Researcher: The target is an NlpC/P60 family protein from Bradyrhizobium erythrophlei: MRKTVCTVTLLLLASPQAQAHPHHHHRHQFLNAMASFNGDVQMDERIVSSRPSGCPHAFCGCEASLFRFGRIIPQLNLASNWRRFPHGAPAPGMAAVRSGHVMILQSQVARDIWYVHDGNSGGHVTREHPRSIAGYTIVDPGSASFALR

The starting design is an 88-residue minibinder: MTQEEFVRFVLSLFADAPLSEDDREEIEDAAALLYAMFERVEREGLDPNSKKARAFREAKKAFFDLLAEYKGEGNFEEYFLRELARRQ

Here is the predicted structure of the unmutated complex.
């Protein structure tokens, strides 16, 4: 009865490394198909970091500041404070804001779908991935007007 | 049907299957992406023999496989379509 040992060994050897969680596999397949559908645009999900040193537990605003400005801006740790920037149409470098969340737009995938830099997402990590901006307020963090308040 | 209505419909299929906040976010995001694909096909049409049509079918299958894992239901596509028809 050596089949049981061979079966266990085969399962261990066949286990996918690093991307092996079943729901991550299907999400990856989904995003790959979506990329092909949209003309091979950037849609790969990447986990790029975890909570930055010096950021609070809820770190989406803090991460957005680090990514966009290269530093922590404590007033922007609160996602709702991003709404005080001027509103505008979506473009690279703008922020998408909703209650409790903020992320930075990188490139457009489809009409309302953007590849974003997204802190505190997908299990307390920072990831770059496609996301709908429907229902978000789009703001221009390049404006100096917020600093005078 | 709007994107918001579609996302709510998809989430409603999990009313009896408690989801973590992270799992709910993943399902919402996937549903919004799928909606964008459907809306584009509705607007532009789709040549059934094209590479784009193959990608469309692959995306739908992967979406239903993803949702089936969260729900724990083997034939989620059939369930999904039945529930969608009931709401129409």
């Amino acid at each position: 009865m050596r089949k049981t040992v061979c079966t266990v060994t085969l399962l261990l050897l066949a286990s996918p490394q690093a991307q092996a969680h079943p729901h991550h596999h299907h999400r990856h397949q989904f995003l790959n198909a979506m990329a092909s559908f949209n003309g091979d645009v950037q849609m790969d999900e990447r986990i790029v970091s975890s909570r930055p040193s010096g950021c609070p537990h809820a770190f989406c605003g803090c991460e957005a500041s680090l990514f966009r400005f290269g530093r922590i801006i404590p007033q922007l740790n609160l996602a709702s404070n991003w709404r005080r920037f001027p509103h505008g149409a979506p473009a690279p470098g703008m922020a998408a804001v909703r209650s409790g969340h903020v992320m930075i737009l990188q490139s457009q995938v489809a009409r309302d779908i953007w590849y974003v830099h997204d802190g505190n997402s997908g299990g307390h990590v920072t990831r770059e991935h496609p996301r709908s901006i429907a229902g978000y307020t789009i703001v221009d963090p390049g404006s100096a007007s917020f600093a005078l308040r | 049907m709007t994107q918001e209505e579609f996302v709510r419909f998809v989430l409603s299929l999990f009313a009896d299957a408690p989801l973590s906040e992270d799992d709910r976010e993943e399902i919402e995001d996937a549903a919004a992406l799928l909606y964008a694909m459907f809306e584009r096909v509705e607007r532009e049409g789709l040549d059934p023999n094209s590479k784009k049509a193959r990608a469309f079918r692959e995306a739908k299958k992967a979406f239903f496989d993803l949702l089936a894992e969260y729900k724990g239901e083997g034939n989620f596509e059939e369930y999904f379509l039945r529930e969608l028809a009931r709401r129409q």

What does the site look like?

Modeller: Every structure and binding outcome here is predicted from a model of the interface, and none is measured. Binder helices 2 and 3 lie against a helical stretch of the target that presents H23, H26, F30, M34 and F37. Binder A30, L33, L34, A59, A62 and F63 gather around target F30, while binder M37, R40, V41, K52, A55 and F56 surround target F37. Alongside this hydrophobic surface, target R27, R127 and R131 form salt bridges with an acidic cluster on the binder, made of E25, E26 and D29.

Researcher: What does D65->S do in binder helix 3?

Modeller: The modelled interaction stays about the same. Serine rests against target H26 as aspartate does, although the pose shifts, so the negative charge seems dispensable. The starting design remains the running best.

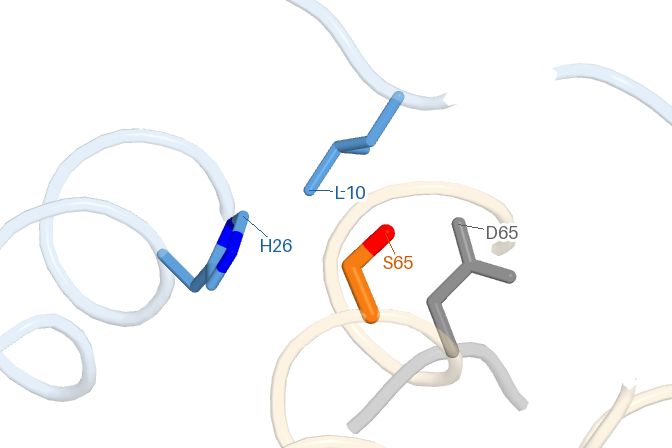
D65->S near target L10 and H26, with the old side chain gray, the new one orange and target residues blue. Throughout, dashed lines are the polar contacts of just the one model drawn; only those that persist from model to model count as bonds in the text.

Researcher: And A30->V, in helix 2?

Modeller: It makes little difference to the predicted interaction and is not kept. Valine touches target F30 just as alanine does. Nearby, binder L33 gains contact with target M34, while binder E25 stops leaning on target R131. There appears to be room for a slightly larger side chain, with no clear reward.

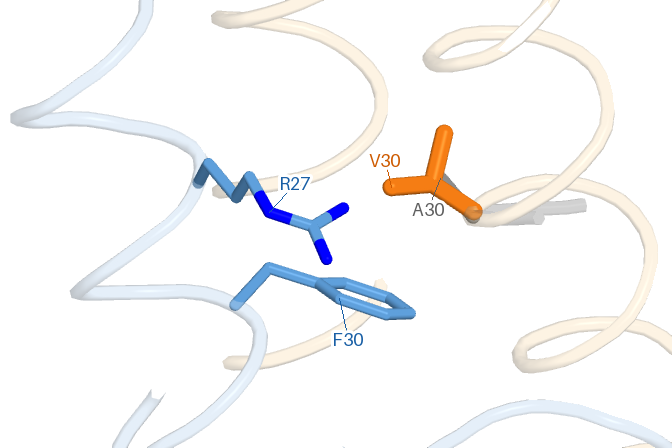
A30->V with target R27 and F30.

Researcher: How does M37->L fare, further along that helix?

Modeller: The modelled interaction gets weaker, so methionine stays. Both side chains touch target M34 and F37, so the contact partners alone don't explain the loss. Flexible, unbranched methionine may fit between them better than branched leucine.

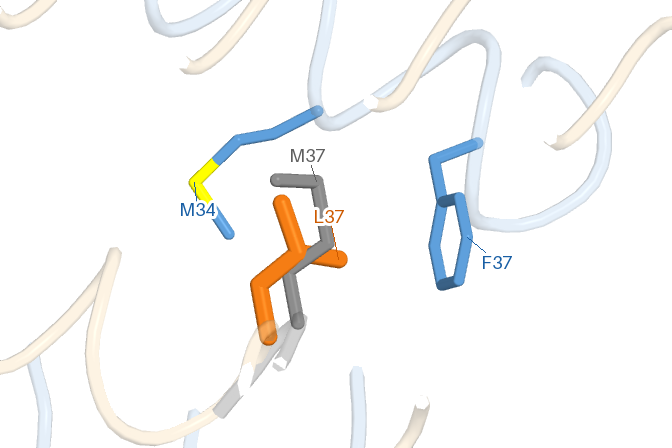
M37->L beside target M34 and F37.

Researcher: What about E25->W, near the start of helix 2?

Modeller: This mutant has a weaker predicted interaction than the running best and is set aside. Glutamate forms a salt bridge with target R131, despite sitting near the like charge of target D118. Tryptophan lies against target R98, H101 and R131, but that broader contact apparently cannot replace the charge pair.

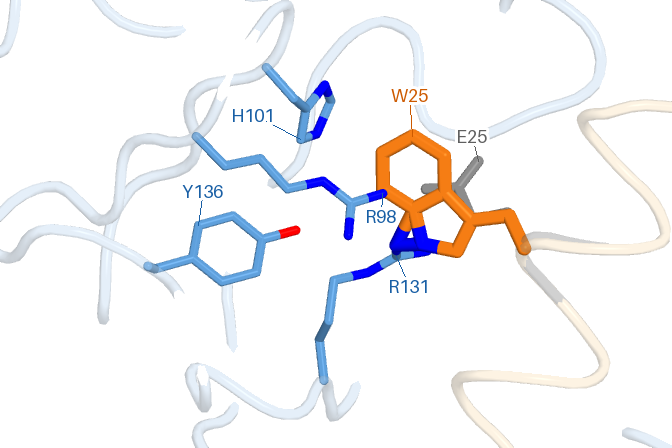
E25->W with target R98, H101, R131 and Y136, the old binder laid onto the new pose.

Researcher: What happens with R40->V, toward the other end of helix 2?

Modeller: Predicted binding holds roughly level, and the running best is unchanged. Valine keeps arginine's contact with target F37 but gives up its hydrogen bond to target N38, which suggests that this bond contributes little.

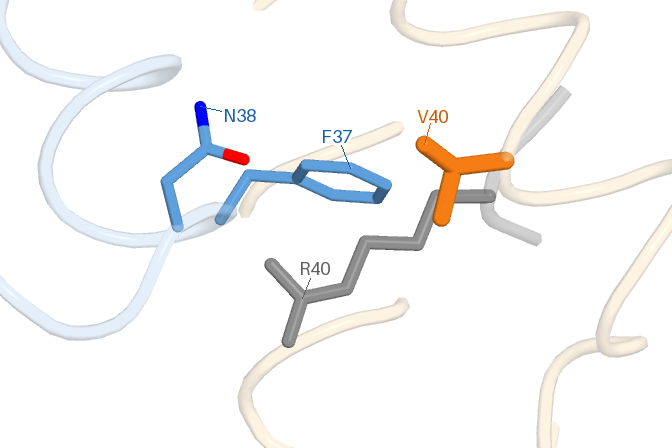
R40->V next to target F37 and N38.

Researcher: And L34->F, in the middle of helix 2?

Modeller: The modelled interaction gets stronger, and this mutant becomes the running best. Leucine and phenylalanine both contact target F30, but an aromatic ring may fit better against another ring. Binder Y70 also reaches target H23, though that contact appears in mutants that bring no gain, so it is unlikely to be the whole reason.

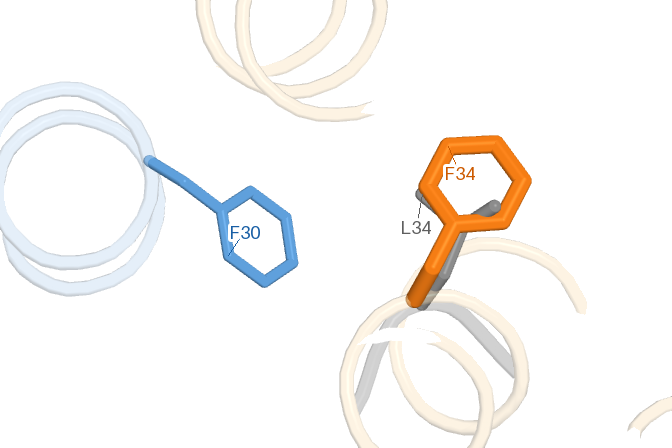
L34->F with target F30.

Researcher: With F34 in place, what does D29->S do in the same helix?

Modeller: It strengthens the modelled interaction, so the running best now carries F34 and S29. Before the change, aspartate forms salt bridges with target R127 and R131. Serine instead hydrogen-bonds to target R27, and the pose shifts. Binder E21 gains a salt bridge to target R98 and binder D22 bonds to the backbone of target G122, while hydrogen bonds to target S121 and S132 are lost. The benefit may come from this wider rearrangement as much as from serine's own bond.

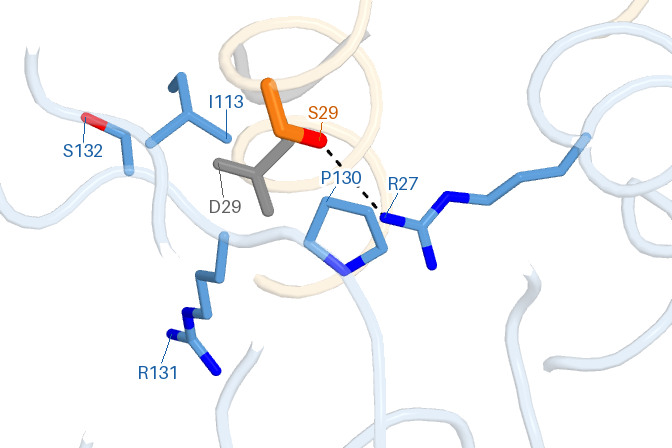
D29->S with target R27, I113, P130, R131 and S132, the old binder laid onto the new pose.

Researcher: How about A55->K, in helix 3?

Modeller: The predicted interaction becomes much weaker, and alanine is retained. Alanine sits against target S36 and F37, whereas lysine keeps only F37. The pose moves, and binder D22 loses its bond to target G122. A long, charged side chain probably fits poorly where the helices come so close.

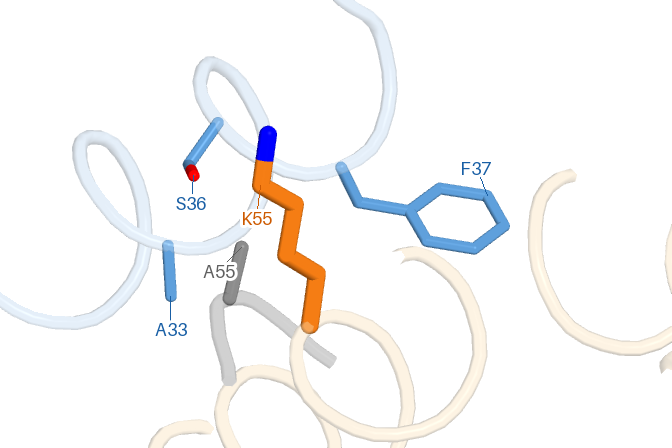
A55->K beside target A33, S36 and F37.

Researcher: What comes of L66->R, later in helix 3?

Modeller: A far weaker modelled interaction, so the change is dropped. Leucine lies against target H26 and R27. In a shifted pose, arginine touches target R27 and F30, leaving H26 and placing its positive charge beside that of R27. Repulsion is a plausible cause.

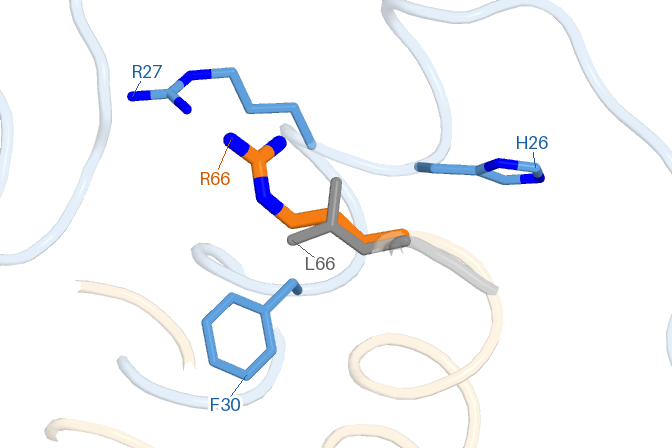
L66->R with target H26, R27 and F30, the old binder laid onto the new pose.

Researcher: And D65->G, next door?

Modeller: The modelled interaction weakens sharply, and aspartate stays. Glycine only grazes target H26, which aspartate contacts properly. Since serine is tolerated here in the starting design, lost charge is an unlikely explanation. More probably the position needs some side chain against H26, or glycine's flexibility destabilizes the helix.

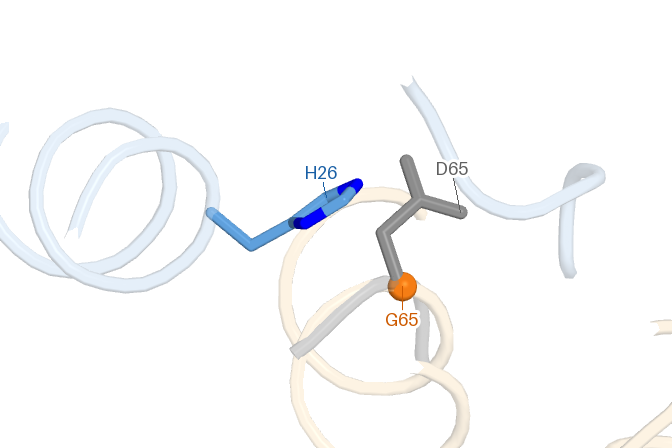
D65->G near target H26, the old binder laid onto the new pose.

Researcher: What does L33->Y do in helix 2?

Modeller: Predicted binding is much weaker, so leucine remains. It nestles among target F30, M43, I113 and P130. The tyrosine mutant cannot be placed reliably on the target, so its contacts are unknown. A larger ring with a polar hydroxyl may not fit that hydrophobic pocket.

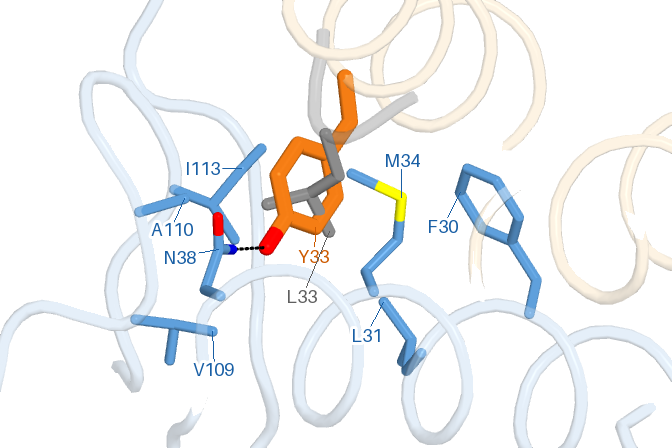
L33->Y with target F30, L31, M34, N38, V109, A110 and I113.

Researcher: What about M37->I, one turn along?

Modeller: The interaction gets far weaker in the model, and the change is not carried forward. Isoleucine still touches target M34 and F37, while elsewhere binder D22 loses its bond to target G122. Both branched replacements do worse than methionine, which suggests that shape matters here beyond being hydrophobic.

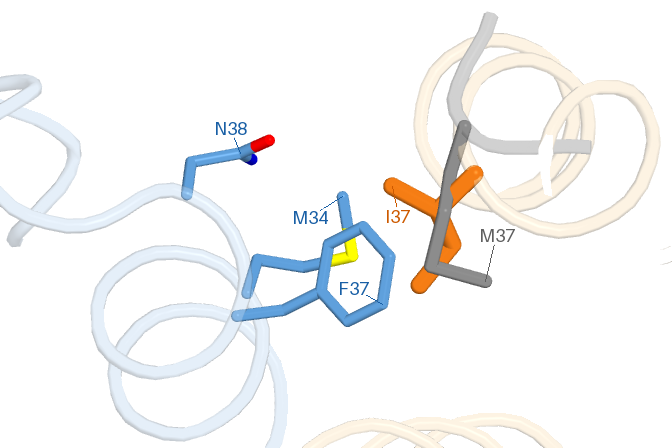
M37->I beside target M34, F37 and N38.

Researcher: How does Y70->L turn out, in helix 3?

Modeller: The predicted interaction is essentially unchanged, so the running best stands. Tyrosine touches target H23, while leucine has no consistent partner on the target. Either that contact matters little, or a new salt bridge between binder E25 and target R27 offsets its loss.

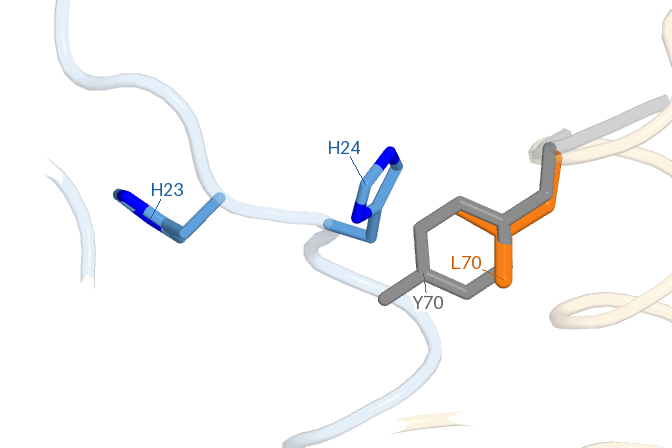
Y70->L near target H23 and H24.

Researcher: And K52->R, early in helix 3?

Modeller: This mutant roughly matches the running best in modelled strength and is not adopted. Arginine preserves the positive charge and the contact with target F37, adding a hydrogen bond to that residue's backbone. The extra bond brings no evident gain.

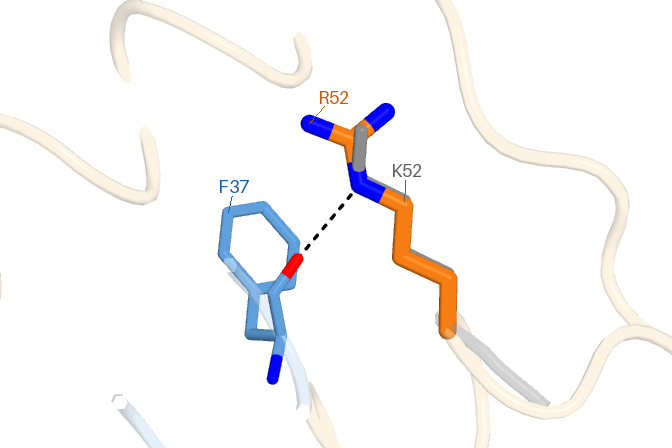
K52->R with target F37.

Researcher: What happens with A55->V, one turn further on?

Modeller: The modelled interaction is about as strong as before, and alanine stays. Valine keeps target S36 and F37 and adds target A33, which binder A59 stops touching. Modest extra bulk is therefore tolerated, pointing to length or charge as lysine's problem.

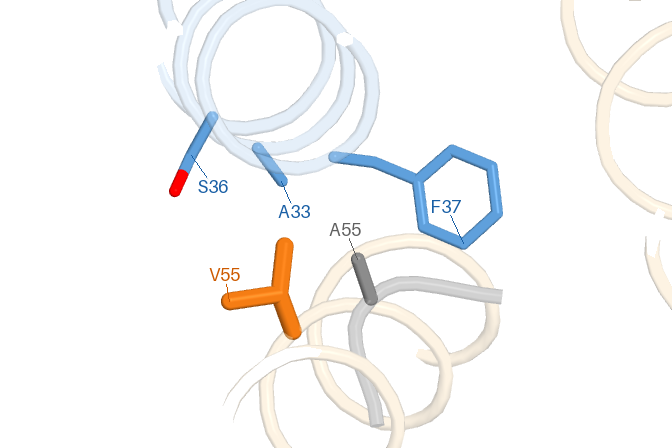
A55->V beside target A33, S36 and F37.

Researcher: What does V41->A do in helix 2?

Modeller: It greatly weakens the modelled interaction, so valine is kept. Alanine still touches target F37, and binder L46 now reaches that ring too, so the contacts don't account for the size of the loss. Valine's two additional carbons may enclose the ring more snugly.

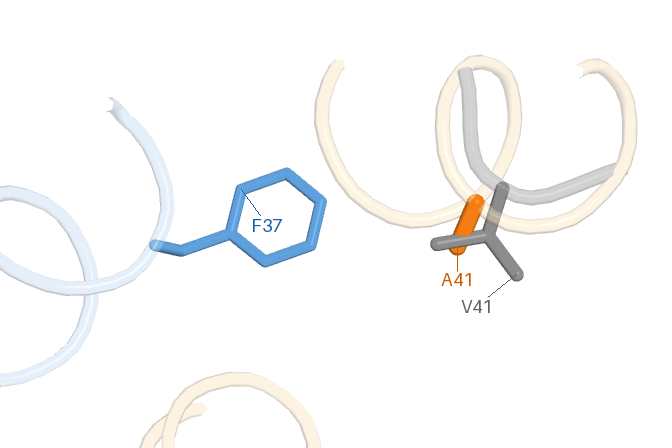
V41->A next to target F37.

Researcher: Which design is best overall?

Modeller: The one carrying L34->F and D29->S, which has a confidently modelled interface and stronger predicted binding than the start: MTQEEFVRFVLSLFADAPLSEDDREEIESAAALFYAMFERVEREGLDPNSKKARAFREAKKAFFDLLAEYKGEGNFEEYFLRELARRQ

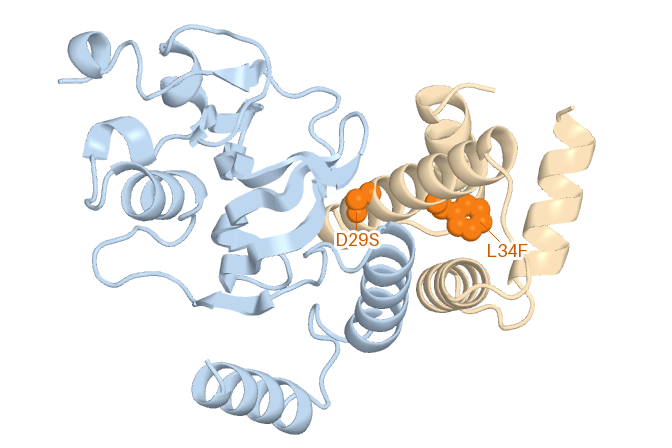
The whole final complex, with the target pale blue, the binder pale orange and the side chains from L34->F and D29->S as orange spheres.

Researcher: What does this target want from a binder?

Modeller: The predictions favor closely fitted hydrophobic side chains around target F30, M34 and F37. On the binder, that means leucine at 33, unbranched methionine at 37, valine at 41 and something compact, alanine or valine, at 55. Phenylalanine is favored at 34, although it no longer touches the target directly in the final pose. Near the target's arginines, serine is preferred to aspartate at binder 29, yet glutamate does better than tryptophan at 25, so each charge needs judging separately. Against target H26, the models favor leucine at binder 66 and aspartate or serine at 65. Binder positions 40, 52 and 70 tolerate the replacements tried.

The predictions argue against tyrosine at binder 33, branching at 37, shrinking 41, lysine at 55, glycine at 65, and a positive charge at 66 beside target R27.